Mutating a minibinder against bis(5'-nucleosyl)-tetraphosphatase

The target was bis(5'-nucleosyl)-tetraphosphatase [asymmetrical] from Eubacteriales.

Target sequence: MKHEKSCGAICYTREEGAPRVLVICHRYGGHWAFPKGHVEAGESEEETAMREVREETGAQVRVRPGYREVTTYSPAKGVTKDVVFFVAEITGGTLRAQPEEVRAVCLLPLEEAQRRLTYAADKELLEKAKNMILDEKNG

Starting binder sequence: MRIVRVEQEGDVIRIYFDDGSVKELDISPENRIDALFRLGYLLEDSEEARQYSQEFREFYASKNGQYSDEVEEKAKETLRKLLSIARRLEQ

In silico complex, binder last:
């Protein structure tokens, strides 16, 4: 049994109110998901998530405390994969698709992102993150 | 780029192109679905290949991207069809 671990993030930004959520389309599989990737030696889970977001999408993010969700699934025979997801605010960068792995990078209104995500597990991750993403605080 | 040769050695498929490039696909059970997606991309100019690839993507999404015996059988069937198309494209 092969075990893999990745970390990623549900990334969002605000432009005068309604948040937009960062989603990617994978180059070969054609599915829409959140950016994520394998943990490298010496990295924390949060460091992995932020690095993979930057590598796949160009976005710089800050992880918000209070959201850590793990999805576990079998992507192939004999493989178990855990993916740790955080919620992160986009703080900078220039959006671009990493050409070898990513077909498209989009910032979508929350409801459109919910519809666009291909797999039920990712839709559930976003649903659990909605209140945090929608929670506006002064300042 | 045009396919000039398709070879199989065990679980490894090698596709040779007329520009000298080679694409290697691992079709072992644990990598088969990834190989299927990559092969579909390599054959994207073929309407027949696009149809089989899209059919598998829709089926796989309906199963939430989870491995199962049903998914494995559909993946093997789709891969066989895509490889057949690739071999028909050899010069």
């Amino acid at each position: 049994m092969k075990h893999e671990k990745s970390c990623g993030a549900i990334c969002y930004t605000r432009e005068e109110g309604a948040p937009r959520v960062l989603v990617i389309c994978h180059r070969y599989g054609g599915h829409w998901a959140f950016p994520k990737g394998h943990v490298e030696a010496g990295e924390s889970e949060e460091e992995t998530a932020m690095r993979e977001v930057r590598e796949e999408t160009g976005a710089q993010v800050r992880v918000r405390p209070g959201y850590r969700e793990v999805t576990t699934y079998s992507p192939a025979k004999g493989v178990t994969k855990d993916v740790v997801f955080f919620v992160a605010e986009i703080t900078g960068g220039t959006l671009r698709a990493q050409p070898e792995e990513v077909r498209a990078v989009c910032l979508l209104p929350l409801e459109e992102a919910q519809r666009r995500l291909t797999y039920a597990a990712d839709k559930e991750l976003l649903e659990k993150a909605k209140n945090m993403i929608l929670d506006e605080k002064n300042g | 780029m045009r396919i000039v040769r398709v070879e199989q050695e065990g679980d490894v498929i090698r596709i040779y192109f007329d520009d000298g490039s080679v694409k290697e696909l691992d079709i072992s059970p644990e990598n088969r679905i990834d190989a299927l997606f990559r092969l579909g991309y390599l054959l994207e100019d073929s309407e027949e290949a696009r149809q089989y690839s899209q059919e598998f993507r829709e089926f796989y999404a309906s199963k939430n991207g989870q491995y199962s015996d049903e998914v494995e059988e559909k993946a093997k069937e789709t891969l066989r069809k895509l490889l057949s198309i690739a071999r028909r494209l050899e010069q």

Every structure and binding outcome described here came from computation, and none was measured.

The first mutant carried R38Y and was predicted to grip the target about as well as the starting design, which served as the reference. In the binder's first helix, Arg38 had rested against the target's Tyr28, and the new tyrosine did likewise. Both side chains end in a broad, flat group, which may be why either suited an aromatic partner. Elsewhere, the binder's Tyr41 lost its hydrogen bond to the target's Arg27, and its Tyr60 lost the bond to the target backbone at Pro75, at no evident net cost. The mutation was not kept.

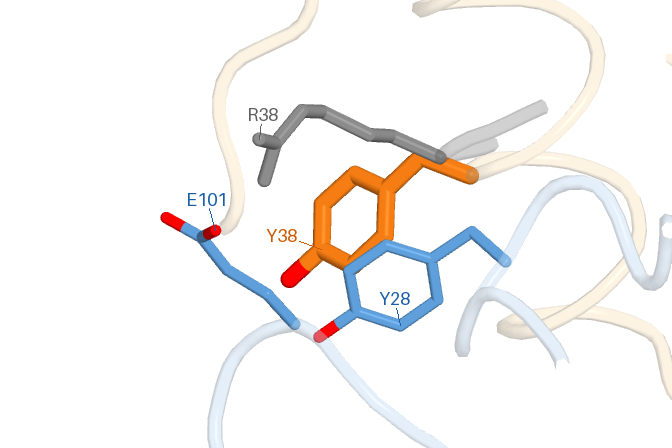
R38Y is shown with the target's Tyr28 and Glu101, with the old side chain in gray, the new one in orange and target residues in blue. These views use one predicted model apiece and draw its polar contacts as dashes; the discussion ignores those that don't recur across predictions.

One would have expected the E72Y mutant to bind more weakly than the reference. Glu72, in the binder's third helix, had only grazed the target's Lys77, and tyrosine found no stable contact. The hydrogen bond from the binder's Tyr60 to the target backbone at Pro75 also disappeared. Opposite charges attract without close packing, so removing a negative charge near the lysine may have contributed. Glu72 stayed.

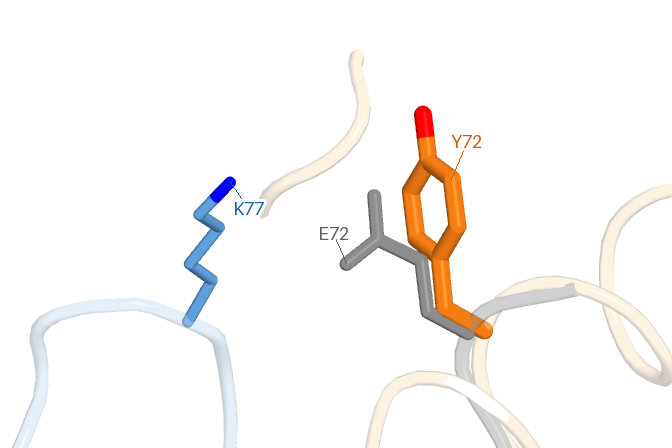
E72Y is shown with the target's Lys77.

Compared with the reference, the binder carrying Y41E showed a loss of predicted affinity. Tyr41, in the first helix, had hydrogen-bonded to the target's Arg27 while lying against both that residue and its neighbor Tyr28. Glutamate formed a salt bridge with Arg27 and still touched Tyr28, but no longer packed along the arginine. The new charge pair apparently could not make up for the ring, and the mutation was dropped.

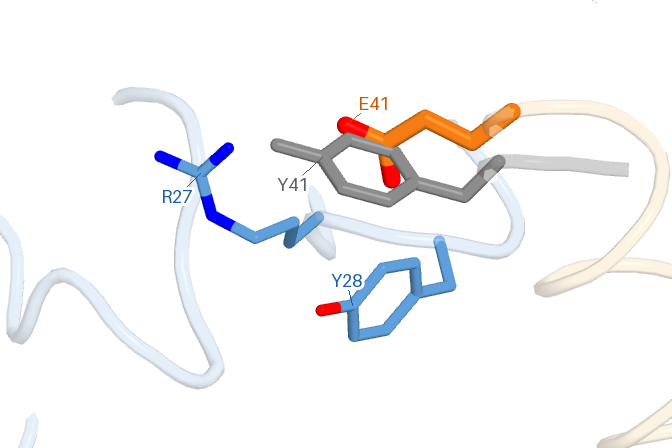
Y41E is shown with the target's Arg27 and Tyr28.

With Y67L, the binder was predicted to grip the target far worse. Tyr67, in a binder loop, had made a backbone-to-backbone hydrogen bond with the target's Ser74 and nestled against Ser74, Ala76 and Lys77 of that target loop. The leucine mutant could not be placed reliably on the target, so there was no telling which contacts survived. The starting design remained the reference.

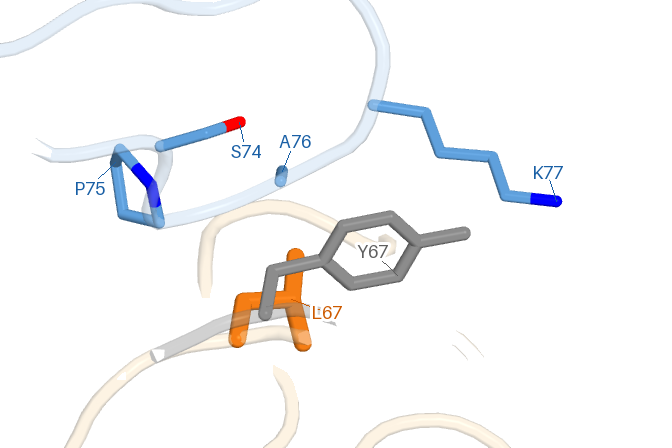
Y67L is shown with the target's Ser74, Pro75, Ala76 and Lys77.

The R57L mutant was expected to bind more tightly than the reference. Arg57, in the binder's second helix, had merely brushed the target's Gly29 and Gly30, whereas leucine settled against the target's His31. The binder's Gln66 also gained packing against the target's Ser74. A compact hydrophobic side chain probably fitted here better than a long, charged one with little to hold it. R57L was carried forward, and this mutant became the reference.

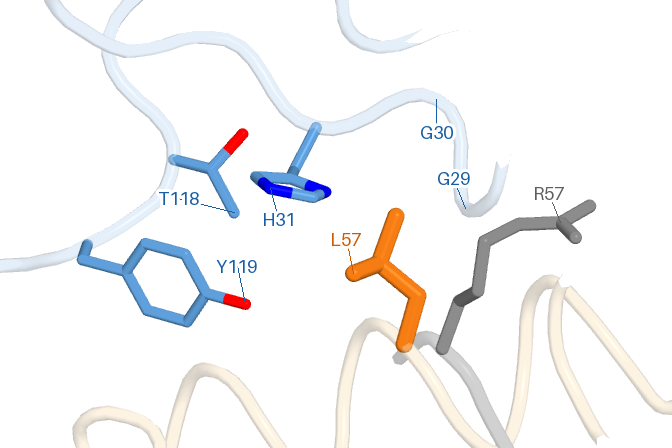
R57L is shown with the target's Gly29, Gly30, His31, Thr118 and Tyr119.

Against the new reference, the binder carrying R38E showed a large loss of computed affinity. Glutamate still lay against the target's Tyr28, as arginine had, so the contacts alone did not explain the drop. The reversed charge or the smaller surface offered to the ring could have been responsible. Arg38 was retained.

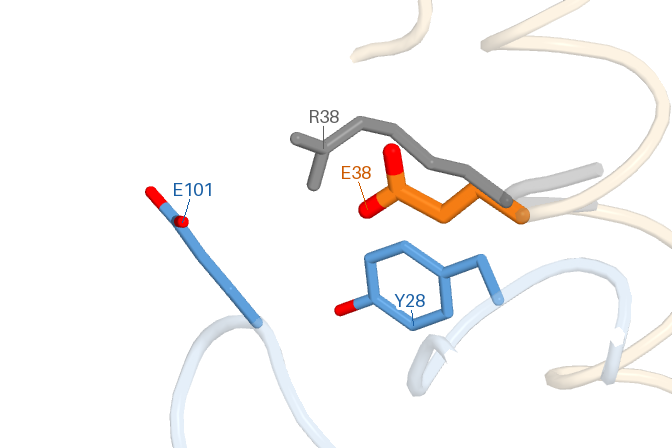
R38E is shown with the target's Tyr28 and Glu101.

With F37Y, the modelled grip on the target was far weaker. Phe37, in the binder's first helix, had sat against the target's Tyr28 and Gly29, and tyrosine kept the same partners, leaving no obvious cause. Tyrosine differs only by a hydroxyl, so one possibility was that the site accommodated a polar group poorly: shielding such a group from water is costly unless it finds a hydrogen-bond partner. The mutation was set aside.

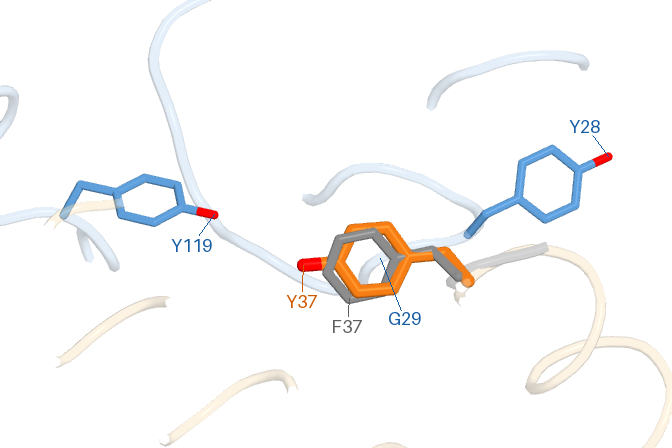
F37Y is shown with the target's Tyr28, Gly29 and Tyr119.

One would have expected the L57I mutant to bind less tightly than the reference. Leucine had leaned on the target's His31, but isoleucine met the target's Gly29 instead. The binder's Gln66 gained packing against the target's Tyr73, while its Tyr41 stopped packing against the target's Arg27 and its Asn64 lost a hydrogen bond to the target backbone at Ala121. Isoleucine branches closer to the backbone than leucine does, and that change of shape may have shifted how the binder sat. Leu57 stayed.

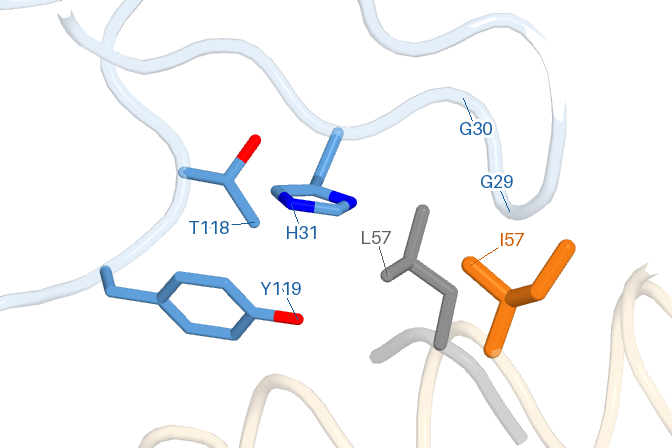
L57I is shown with the target's Gly29, Gly30, His31, Thr118 and Tyr119.

The binder carrying Y41W had lower predicted affinity than the reference. Tryptophan preserved the packing against the target's Arg27 and Tyr28 and also reached its Arg103, but the hydrogen bond to Arg27 was gone. The wider reach of the larger ring seemingly did not compensate for the missing polar interaction, and the reference was unchanged.

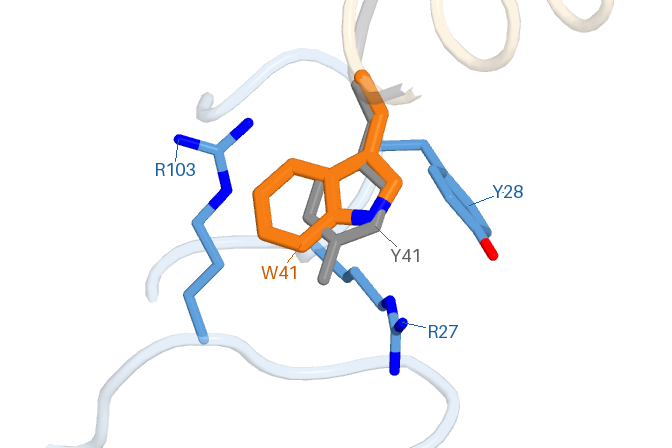
Y41W is shown with the target's Arg27, Tyr28 and Arg103.

With N64K, the binder was predicted to hold the target less well. In the reference, the binder's loop residue Asn64 hydrogen-bonded to the backbone of Ala120 and Ala121, in a target helix. Lysine gave up those bonds and only skimmed the target's Tyr119. Asparagine's short amide probably had the length and geometry to meet that backbone, which a long, flexible amine lacked. The mutation was discarded.

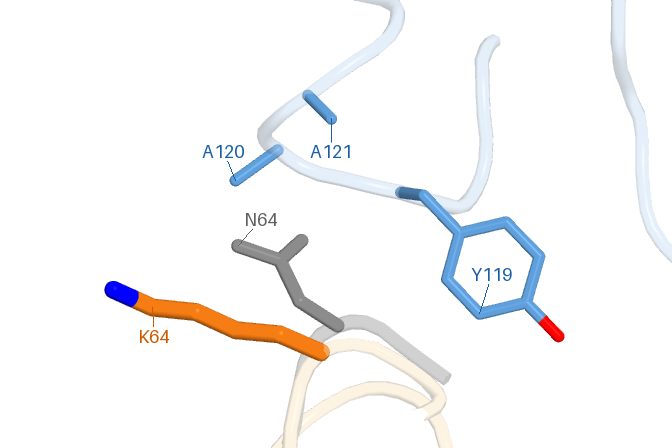
N64K is shown with the target's Tyr119, Ala120 and Ala121.

The N64L mutant was expected to bind far more weakly than the reference. Leucine is close to asparagine in size, but its side chain cannot form hydrogen bonds, and it made only glancing contact with the target's Tyr119 and Ala120. Taken with the lysine mutant, this suggested that the position depended on specific polar bonding, and that simply occupying the space was not enough. Asn64 was retained.

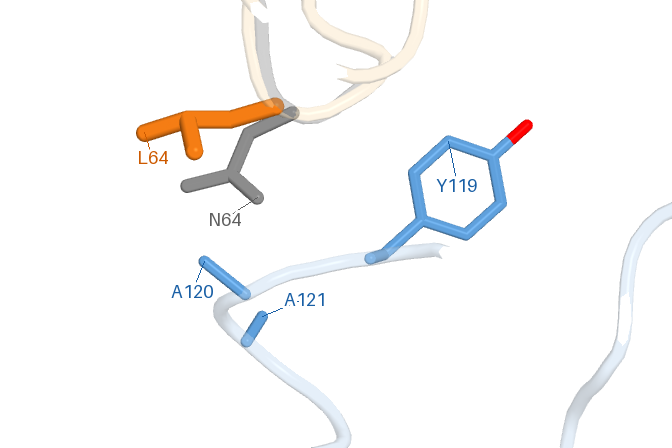
N64L is shown with the target's Tyr119, Ala120 and Ala121.

Relative to the reference, the binder carrying Y67E lost modelled affinity. Glutamate preserved the backbone hydrogen bond to the target's Ser74 and the packing against its Ser74, Ala76 and Lys77, so no missing contact accounted for the result. Since leucine had also fared poorly here, the broad tyrosine ring may have covered this loop in a way that neither smaller side chain could. Tyr67 stayed.

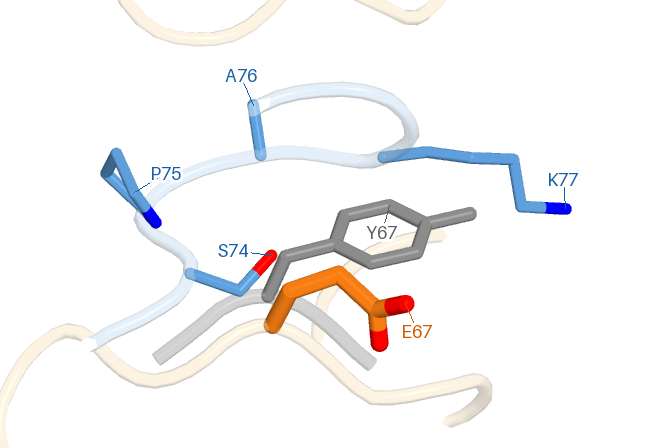
Y67E is shown with the target's Ser74, Pro75, Ala76 and Lys77.

With R38N, the predicted grip was much poorer. Asparagine still touched the target's Tyr28, although the binder's Gln66 lost its packing against the target's Ser74. Because asparagine is neutral, an added negative charge could not explain every loss at position 38, and the earlier tolerance of tyrosine argued that a positive charge was not essential. A long side chain with a broad, flat end was the more consistent reading. The mutation was not kept.

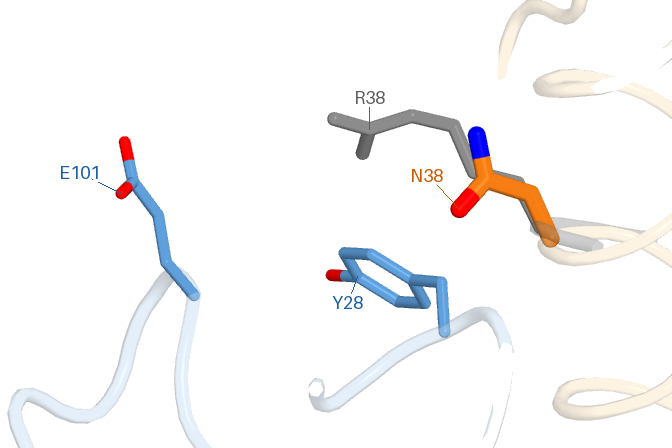
R38N is shown with the target's Tyr28 and Glu101.

One would have expected the Y41M mutant to bind much more weakly than the reference. Methionine lay against the target's Arg27 and Tyr28 but did not hydrogen-bond to the arginine, and the loss came despite a new hydrogen bond from the binder's Arg38 to the target's Tyr28. Glutamate, tryptophan and methionine had each reproduced only part of what tyrosine did, which suggested that its ring and hydroxyl mattered together. Tyr41 was retained.

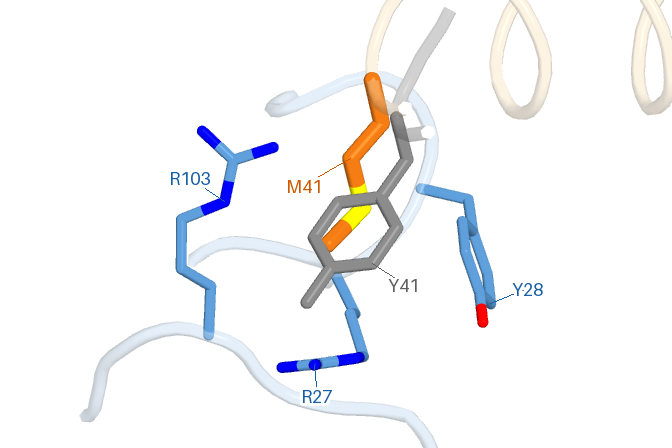
Y41M is shown with the target's Arg27, Tyr28 and Arg103.

The binder carrying F37H showed lower computed affinity than the reference. Histidine kept phenylalanine's contacts with the target's Tyr28 and Gly29, but the binder's Asn64 lost its hydrogen bonds to the target backbone at Ala120 and Ala121. As with tyrosine, a more polar ring seemed less suited to this site, and here it may also have disturbed another part of the interface. Phe37 stayed.

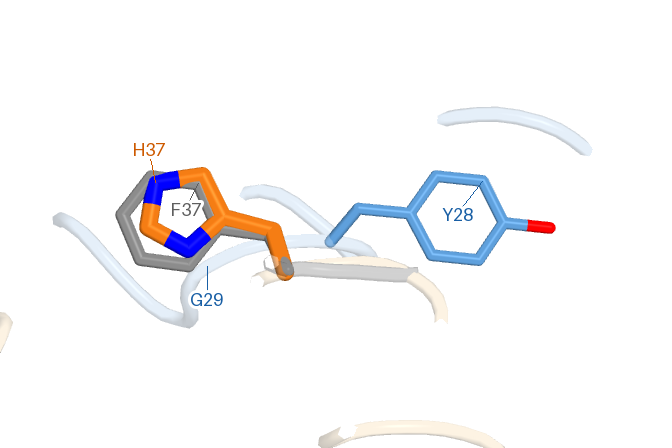
F37H is shown with the target's Tyr28 and Gly29.

With Y60H, the binder was predicted to grip the target better. Tyr60, in the second helix, had bonded to the target backbone at Pro75 in the starting design, but in the current reference it rested against the target's Tyr119. Histidine kept that packing and added a hydrogen bond to Tyr119. Its smaller ring probably placed a nitrogen within bonding reach while preserving the aromatic contact. This mutant became the reference.

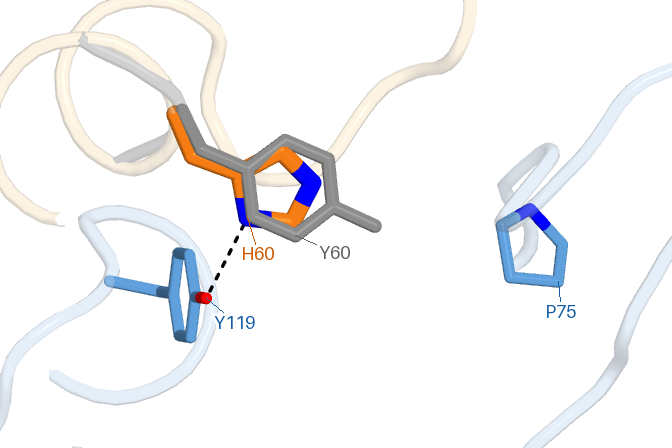
Y60H is shown with the target's Pro75 and Tyr119.

The best design overall thus carried R57L and Y60H. It was predicted to bind far better than the starting design, and its interface was modelled with confidence.

Final binder sequence: MRIVRVEQEGDVIRIYFDDGSVKELDISPENRIDALFRLGYLLEDSEEARQYSQEFLEFHASKNGQYSDEVEEKAKETLRKLLSIARRLEQ

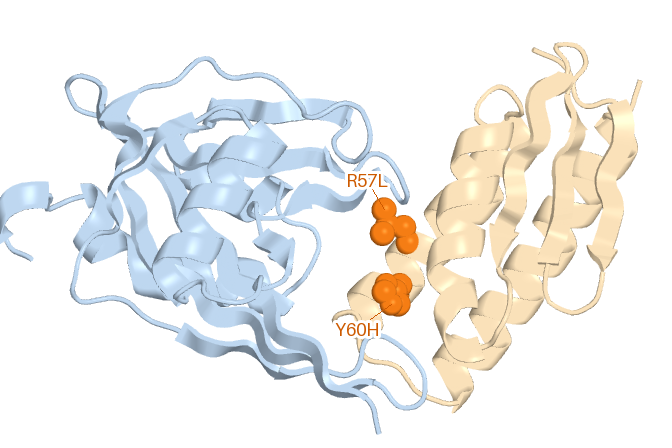
The whole final complex is shown with the target in pale blue, the binder in pale orange and the side chains changed by R57L and Y60H as orange spheres.

Around the target's Arg27, Tyr28 and Gly29, the predictions favored large side chains with flat surfaces on the binder's first helix. Position 37 preferred the nonpolar ring of phenylalanine to tyrosine or histidine. Position 38 accepted arginine, or tyrosine in the starting design, but suffered badly with glutamate or asparagine. Position 41 did best with tyrosine, which both packed against the target's Arg27 and hydrogen-bonded to it. In the final model, the binder's Glu30 also formed a salt bridge with the target's Lys2 and touched its Val79, though no mutation tested that position.

On the second helix, the predictions favored leucine at 57 against the target's His31, over arginine or isoleucine, and histidine at 60 to pack and bond with the target's Tyr119. In the following loop they favored Asn64, bonding to the target backbone at Ala120 and Ala121, and Tyr67, lying along the target's Ser74, Ala76 and Lys77. The binder's Ala61, against the target's Thr118 and Tyr119, and its Gln66, against the target's Tyr73 and Ser74, completed the interface but were never varied. The predictions argued against lysine or leucine at 64, leucine or glutamate at 67, and tyrosine at 72, and more generally against assuming that a replacement would serve just because it touched the same target residues.